# Fitting a nanobody to a bacterial peroxiredoxin

How can one binder satisfy both greasy and polar surfaces? This site on a thioredoxin-dependent peroxiredoxin from Bacillota sets aromatic helix residues beside acidic side chains and exposed loop backbone, which need hydrogen-bond partners when buried. Nothing here has been made or tested: structures and outcomes alike are computed.

Target sequence: MLEEGMKAPDFTLPDKDGNAVRLSDYLGKKVVLYCYPKDNTPGCSRQAAAFAHYYWEFCDQGVIIIGLSKDSEASHRKFAEKYDLPFMLLSDSEHKTLEDYGVWQKKKSGGKVVRTTFLIDEKGNLEKIWRKVKPDQNAGEILSYLKQ

Starting nanobody: QVQLVESGGGSVQAGGSLRLSCAASGRTFSLKWMAWFRQAPGKERENVAVIGSKSSFTYYAESVKGRFTISRDNAKNTVYLQMNSLKPEDTAVYYCAAVVRAALLANQPNVYDYWGQGTQVTVSS

Numbering is sequential along each chain. Residues belong to the binder unless marked as the target's, and each step is compared with the running best.

## The three CDRs

Step 1. With budget only for tighter binders, does F57R in CDR2 plus A103G in CDR3 qualify? Prediction: it does; binding goes up, and both carry forward.

F57 rests on target A52 and P86. Arginine keeps A52, forms a salt bridge with target D84 and hydrogen-bonds to the backbone there and at Y83. Position 103 trades its backbone bond to target Y55 for one to P86. Either replacement could be responsible.

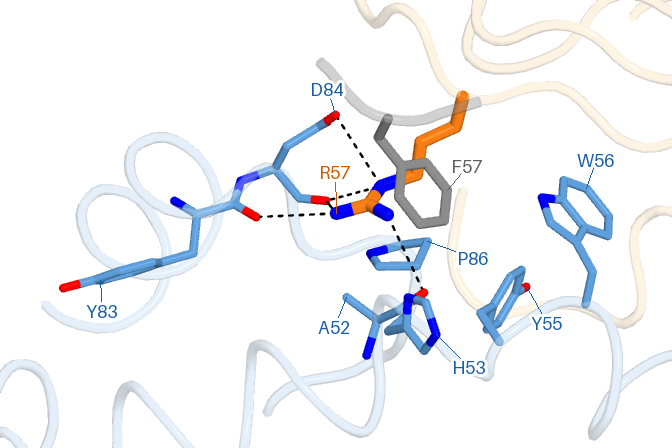
F57R near target Y83, D84 and P86, with the old side chain gray, the new one orange and target residues blue. The close-ups each come from a single predicted structure, whose polar contacts are dashed; only those that persist from model to model count as bonds in the text.

Step 2. Is W33F in CDR1 with A102L in CDR3 worth synthesizing? Prediction: yes, it likely binds better, and both join the running best.

The smaller ring at 33 keeps target W56 and exchanges P86 for Y55, while leucine settles against P86, which alanine only grazes. The pair may share this nonpolar surface better.

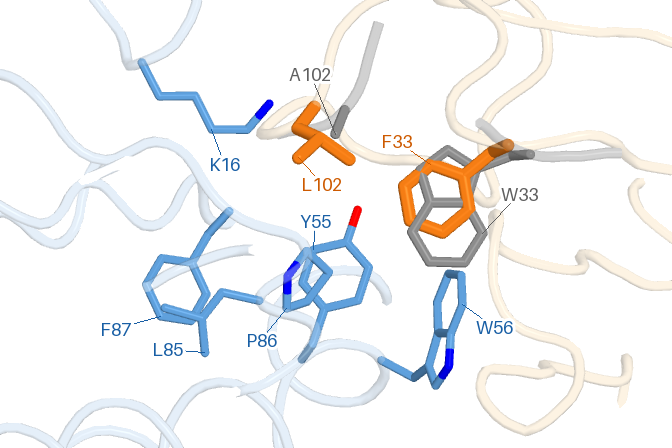
W33F and A102L near target Y55, W56 and P86.

Step 3. Which way does S56G in CDR2 shift affinity? Prediction: downward, so serine stays.

Neither residue holds a steady target contact, but R57 loses its hydrogen bond to the backbone of target A52. Glycine may loosen the loop.

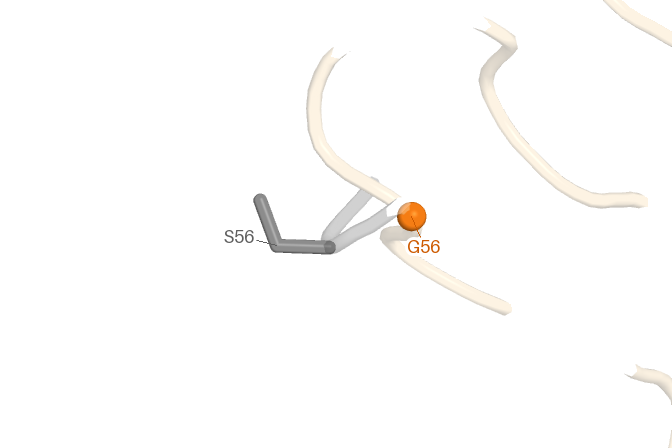
S56G, with no target residue close enough to draw.

Step 4. Does R57N with L104W in CDR3 earn a place in the budget? Prediction: no; binding is about flat, and neither is kept.

Asparagine gives up arginine's salt bridge to target D84 and its backbone partners, bonding to target W56 instead. Tryptophan keeps the backbone bond to target Y55 and adds packing on Y26. Gains and losses may cancel.

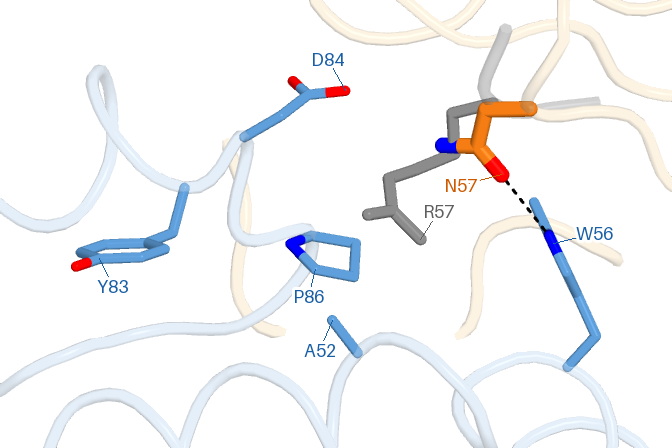
R57N near target A52, W56 and D84.

## The helix face

Step 5. Should we make A106L in CDR3? Prediction: yes, binding likely tightens, and it enters the running best.

Alanine touches target W56; leucine lies against target Y55 and bonds to it through its own backbone. F33 gains packing on target D84 and L85, although R57 loses its salt bridge. Fuller coverage of the tyrosine plausibly reseats the interface.

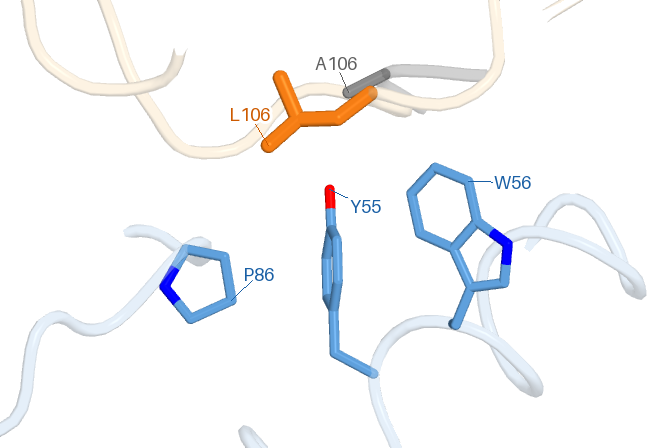
A106L near target Y55, W56 and P86.

Step 6. Where does N107K in CDR3 send affinity? Prediction: it likely drops, so asparagine stays.

N107 lies against target W56 and C59 and hydrogen-bonds to the C59 backbone. Lysine trades the C59 contacts for a salt bridge with target D60. An exposed charge pair, competing with water, may not repay the loss of a snug fit.

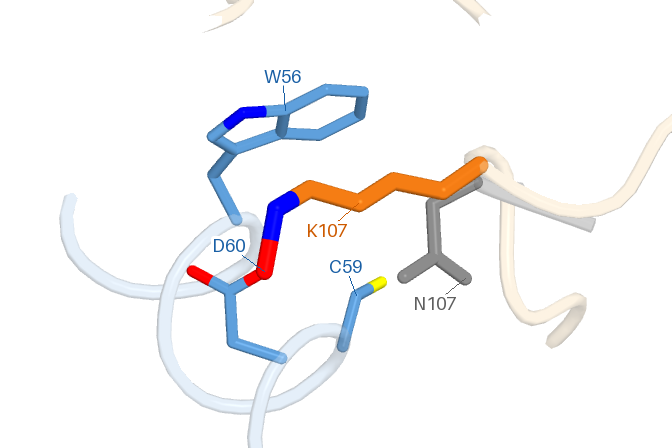
N107K near target W56, C59 and D60.

Step 7. Does K54S in CDR2, combined with N107K, merit funding? Prediction: no; binding falls sharply, and both are dropped.

K107 again swaps target C59 for D60. Serine hydrogen-bonds to target D84 but loses lysine's packing there and its reach to the target K82 backbone. The fall exceeds that for N107K alone, suggesting that K54 matters.

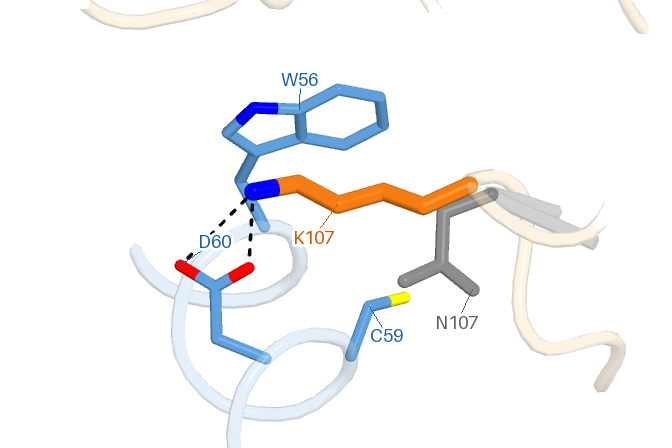
N107K near target W56, C59 and D60, in the variant that also carries K54S.

Step 8. Is Y59W in CDR2 worth making? Prediction: no, it probably binds far worse, so tyrosine stays.

Both rings cover target Y55, W56 and P86, but only tyrosine bonds to the target A52 backbone. Y60 also loses its backbone bond to target W56. The hydroxyl and the slimmer ring both seem to suit this spot.

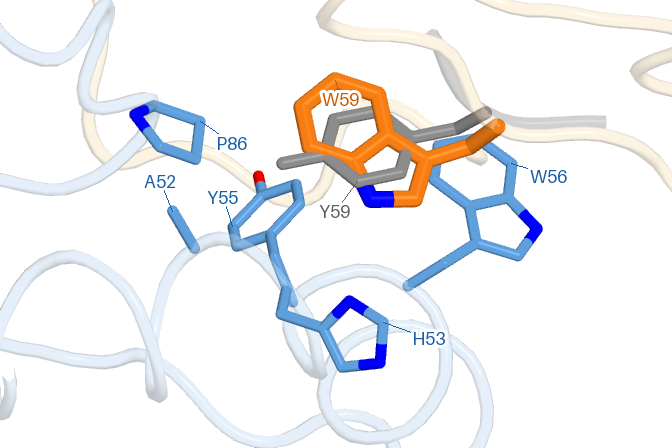
Y59W near target A52, Y55, W56 and P86.

## Around target D84

Step 9. In which direction does F33V move affinity? Prediction: steeply downward; phenylalanine remains.

F33 spans target D84, L85 and P86, whereas valine makes no lasting contact. Backbone bonds from K54, Y60 and L106 also go, so the ring may brace neighbouring loops.

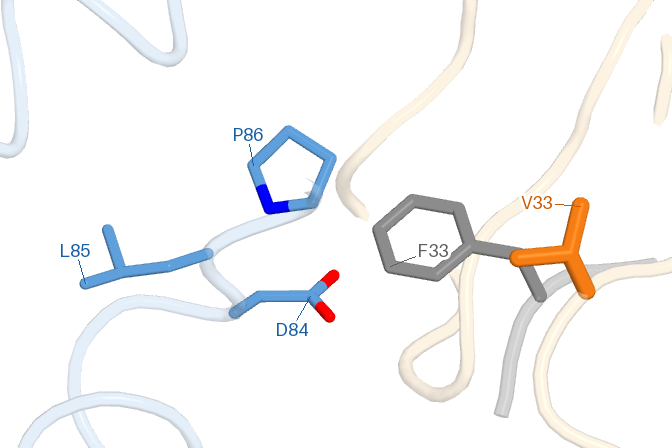
F33V near target D84, L85 and P86.

Step 10. Does R57V make the cut? Prediction: it does not; binding goes down a long way, and arginine remains.

Valine leans on target W56 and D84 but cannot replace arginine's hydrogen bonds to the target Y83 and D84 backbone. Since the asparagine variant holds level, albeit alongside L104W, hydrogen bonding may matter more here than charge.

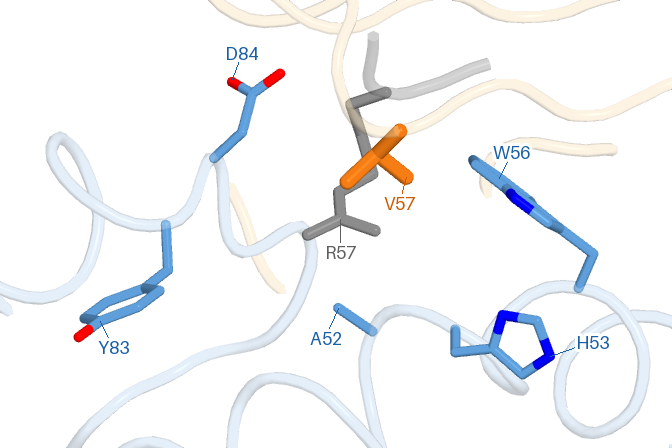
R57V near target W56, Y83 and D84.

Step 11. Would S53M with K54S, both in CDR2, repay synthesis? Prediction: no, it probably binds much worse, and neither is kept.

Both original residues bond to target D84 through their backbones. Methionine finds no steady partner, and serine only brushes D84, with the bond to target K82 gone. The loop seems to lose its footing, though the blame cannot be divided.

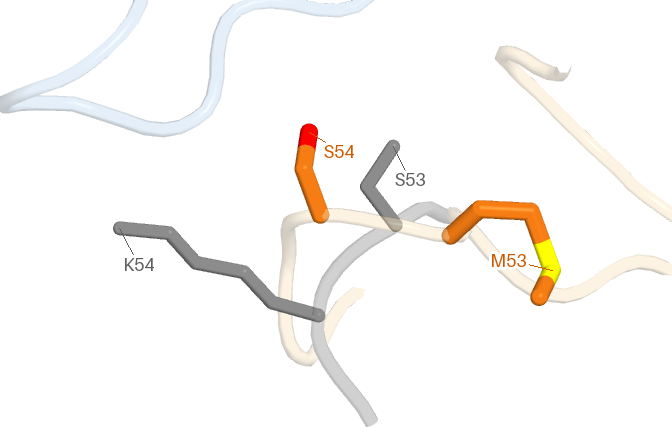
S53M and K54S, with the old binder laid onto the new pose and no target residue close enough to draw.

Step 12. How does affinity respond to S55A in CDR2 plus N107K? Prediction: it likely falls, and both are discarded.

S55 has no regular partner, and alanine only skims target D84. K107 repeats its trade of target C59 for D60. The result resembles N107K alone, so S55A probably does little.

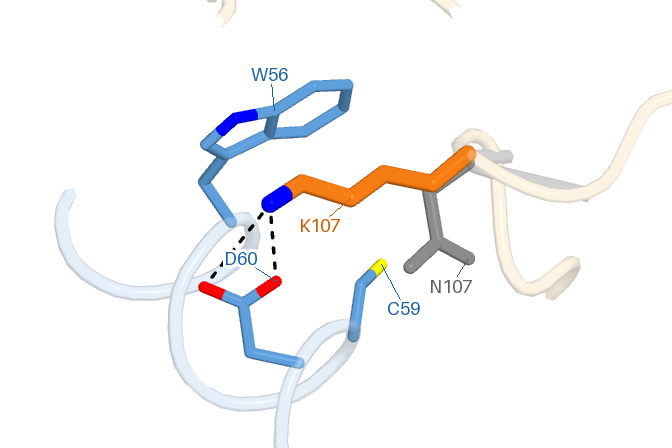
N107K near target W56, C59 and D60, in the variant that also carries S55A.

## The tip of CDR3

Step 13. Does L105I deserve the budget? Prediction: no; binding drops sharply, so leucine stays.

Leucine nestles among target K29, C59, G62 and I64. Isoleucine loses K29, and F33 slips off target D84 and L85. The two are equal in size, so branching next to the backbone may spoil the fit.

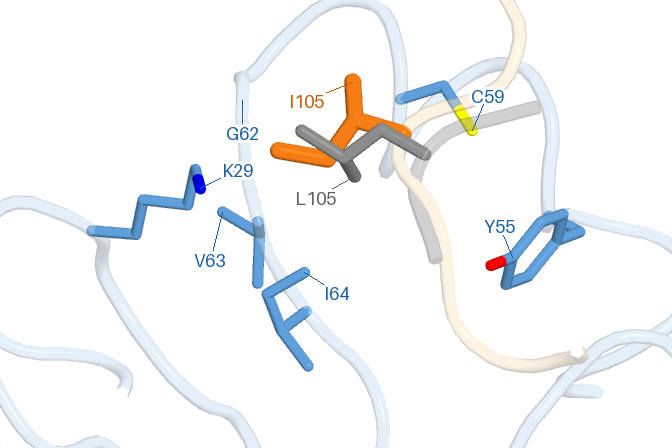
L105I near target K29, C59, G62 and I64.

Step 14. Is L105V with N107F one to synthesize? Prediction: no, it probably binds far worse, and neither carries forward.

Valine retains only target G62. Phenylalanine covers target W56, C59 and D60 but cannot make asparagine's bond to the C59 backbone. Both losses echo earlier steps, and either could dominate.

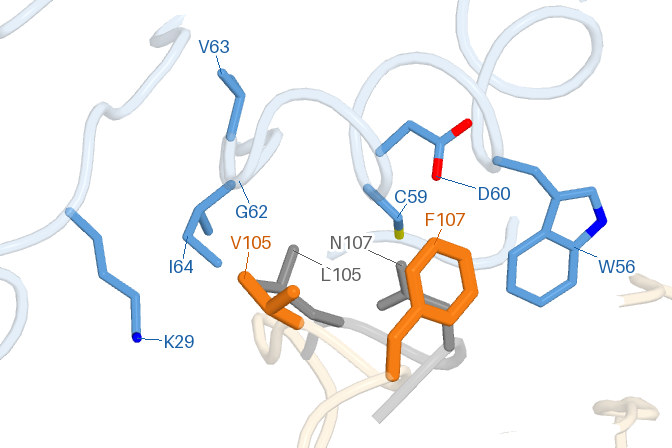
L105V and N107F near target W56, C59, D60 and G62.

## Facing the target's loops

Step 15. Which way does K32N in CDR1, with S55A, push affinity? Prediction: neither way; it looks about unchanged, and the running best stands.

Asparagine removes a positive charge close to target K16, which it only grazes. Position 55 gains a backbone bond to target D84, while R57 loses its bond to that residue's backbone. Relieving the repulsion brings no evident net benefit.

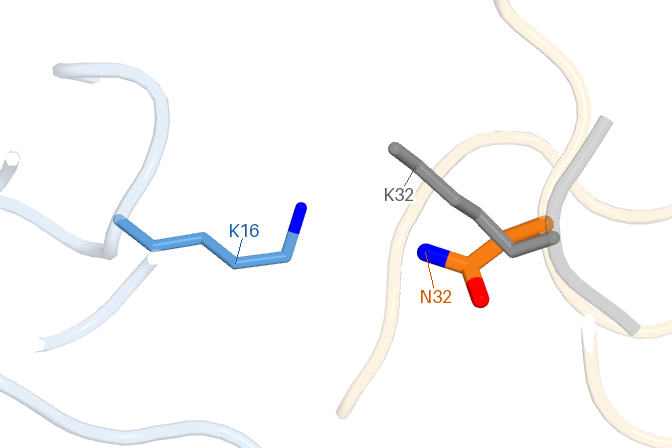
K32N near target K16.

Step 16. Does F33W with S53R qualify for the budget? Prediction: it does not; binding goes down, and both are set aside.

Tryptophan keeps target P86 but leaves D84 and L85. Arginine forms no salt bridge with target D84, and positions 53 and 54 lose their backbone bonds to it. The added bulk of either may disturb the fit.

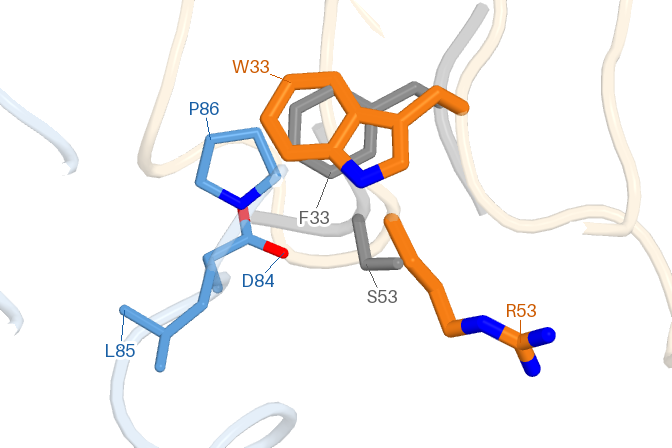
F33W and S53R near target D84, L85 and P86.

Step 17. Should we order L102P with L106P in CDR3? Prediction: no, binding is probably much weaker, and both leucines stay.

Position 102 makes only glancing contacts either way, including target P86 and M88. P106 touches target Y55, W56 and C59 but loses the backbone bond to Y55. Proline lacks an amide hydrogen and restricts the backbone, so either replacement could distort CDR3.

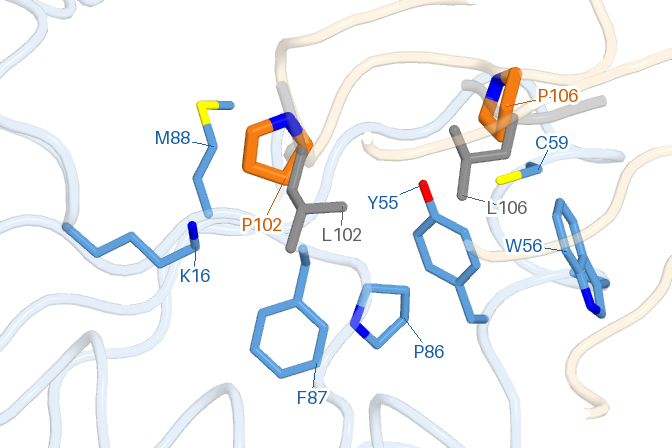
L102P and L106P near target Y55, W56, P86 and M88.

## What this target wants

The best design overall comes from step 5 and carries W33F, F57R, A102L, A103G and A106L. It is predicted to bind far better than the start, with a confidently modelled interface.

Final nanobody: QVQLVESGGGSVQAGGSLRLSCAASGRTFSLKFMAWFRQAPGKERENVAVIGSKSSRTYYAESVKGRFTISRDNAKNTVYLQMNSLKPEDTAVYYCAAVVRLGLLLNQPNVYDYWGQGTQVTVSS

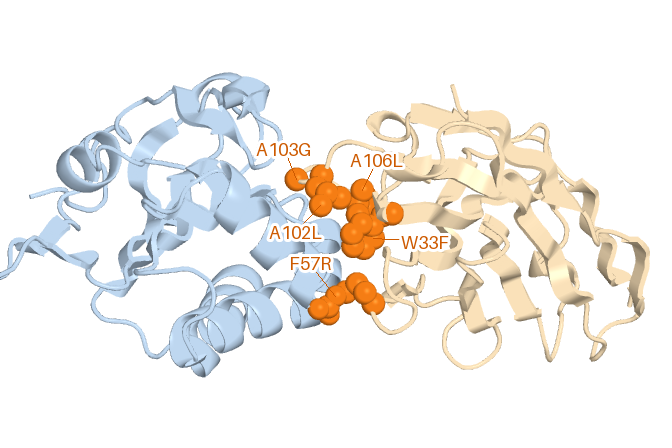
The final complex, with the target pale blue, the binder pale orange and side chains that differ from the start as orange spheres.

Along the target's K82–P86 stretch, the predictions favor phenylalanine at 33 and hydrogen-bonding reach from K54 and R57, with serines at 53 and 56. Against the helix bearing target Y55 and W56, they favor tyrosine at 59, leucine at 106 and a compact, polar asparagine at 107. Leucine at 105 suits the hollow by target C59 and I64. L102 and G103 sit near target P86, though neither benefit is isolated.

The predictions argue against valine at 33 or 57, tryptophan at 59, early branching at 105, glycine at 56 and paired prolines in CDR3. They also discourage trading the bond to the target C59 backbone for a salt bridge to D60. In these models, close fit and backbone hydrogen bonds appear to count for more than added charge pairs.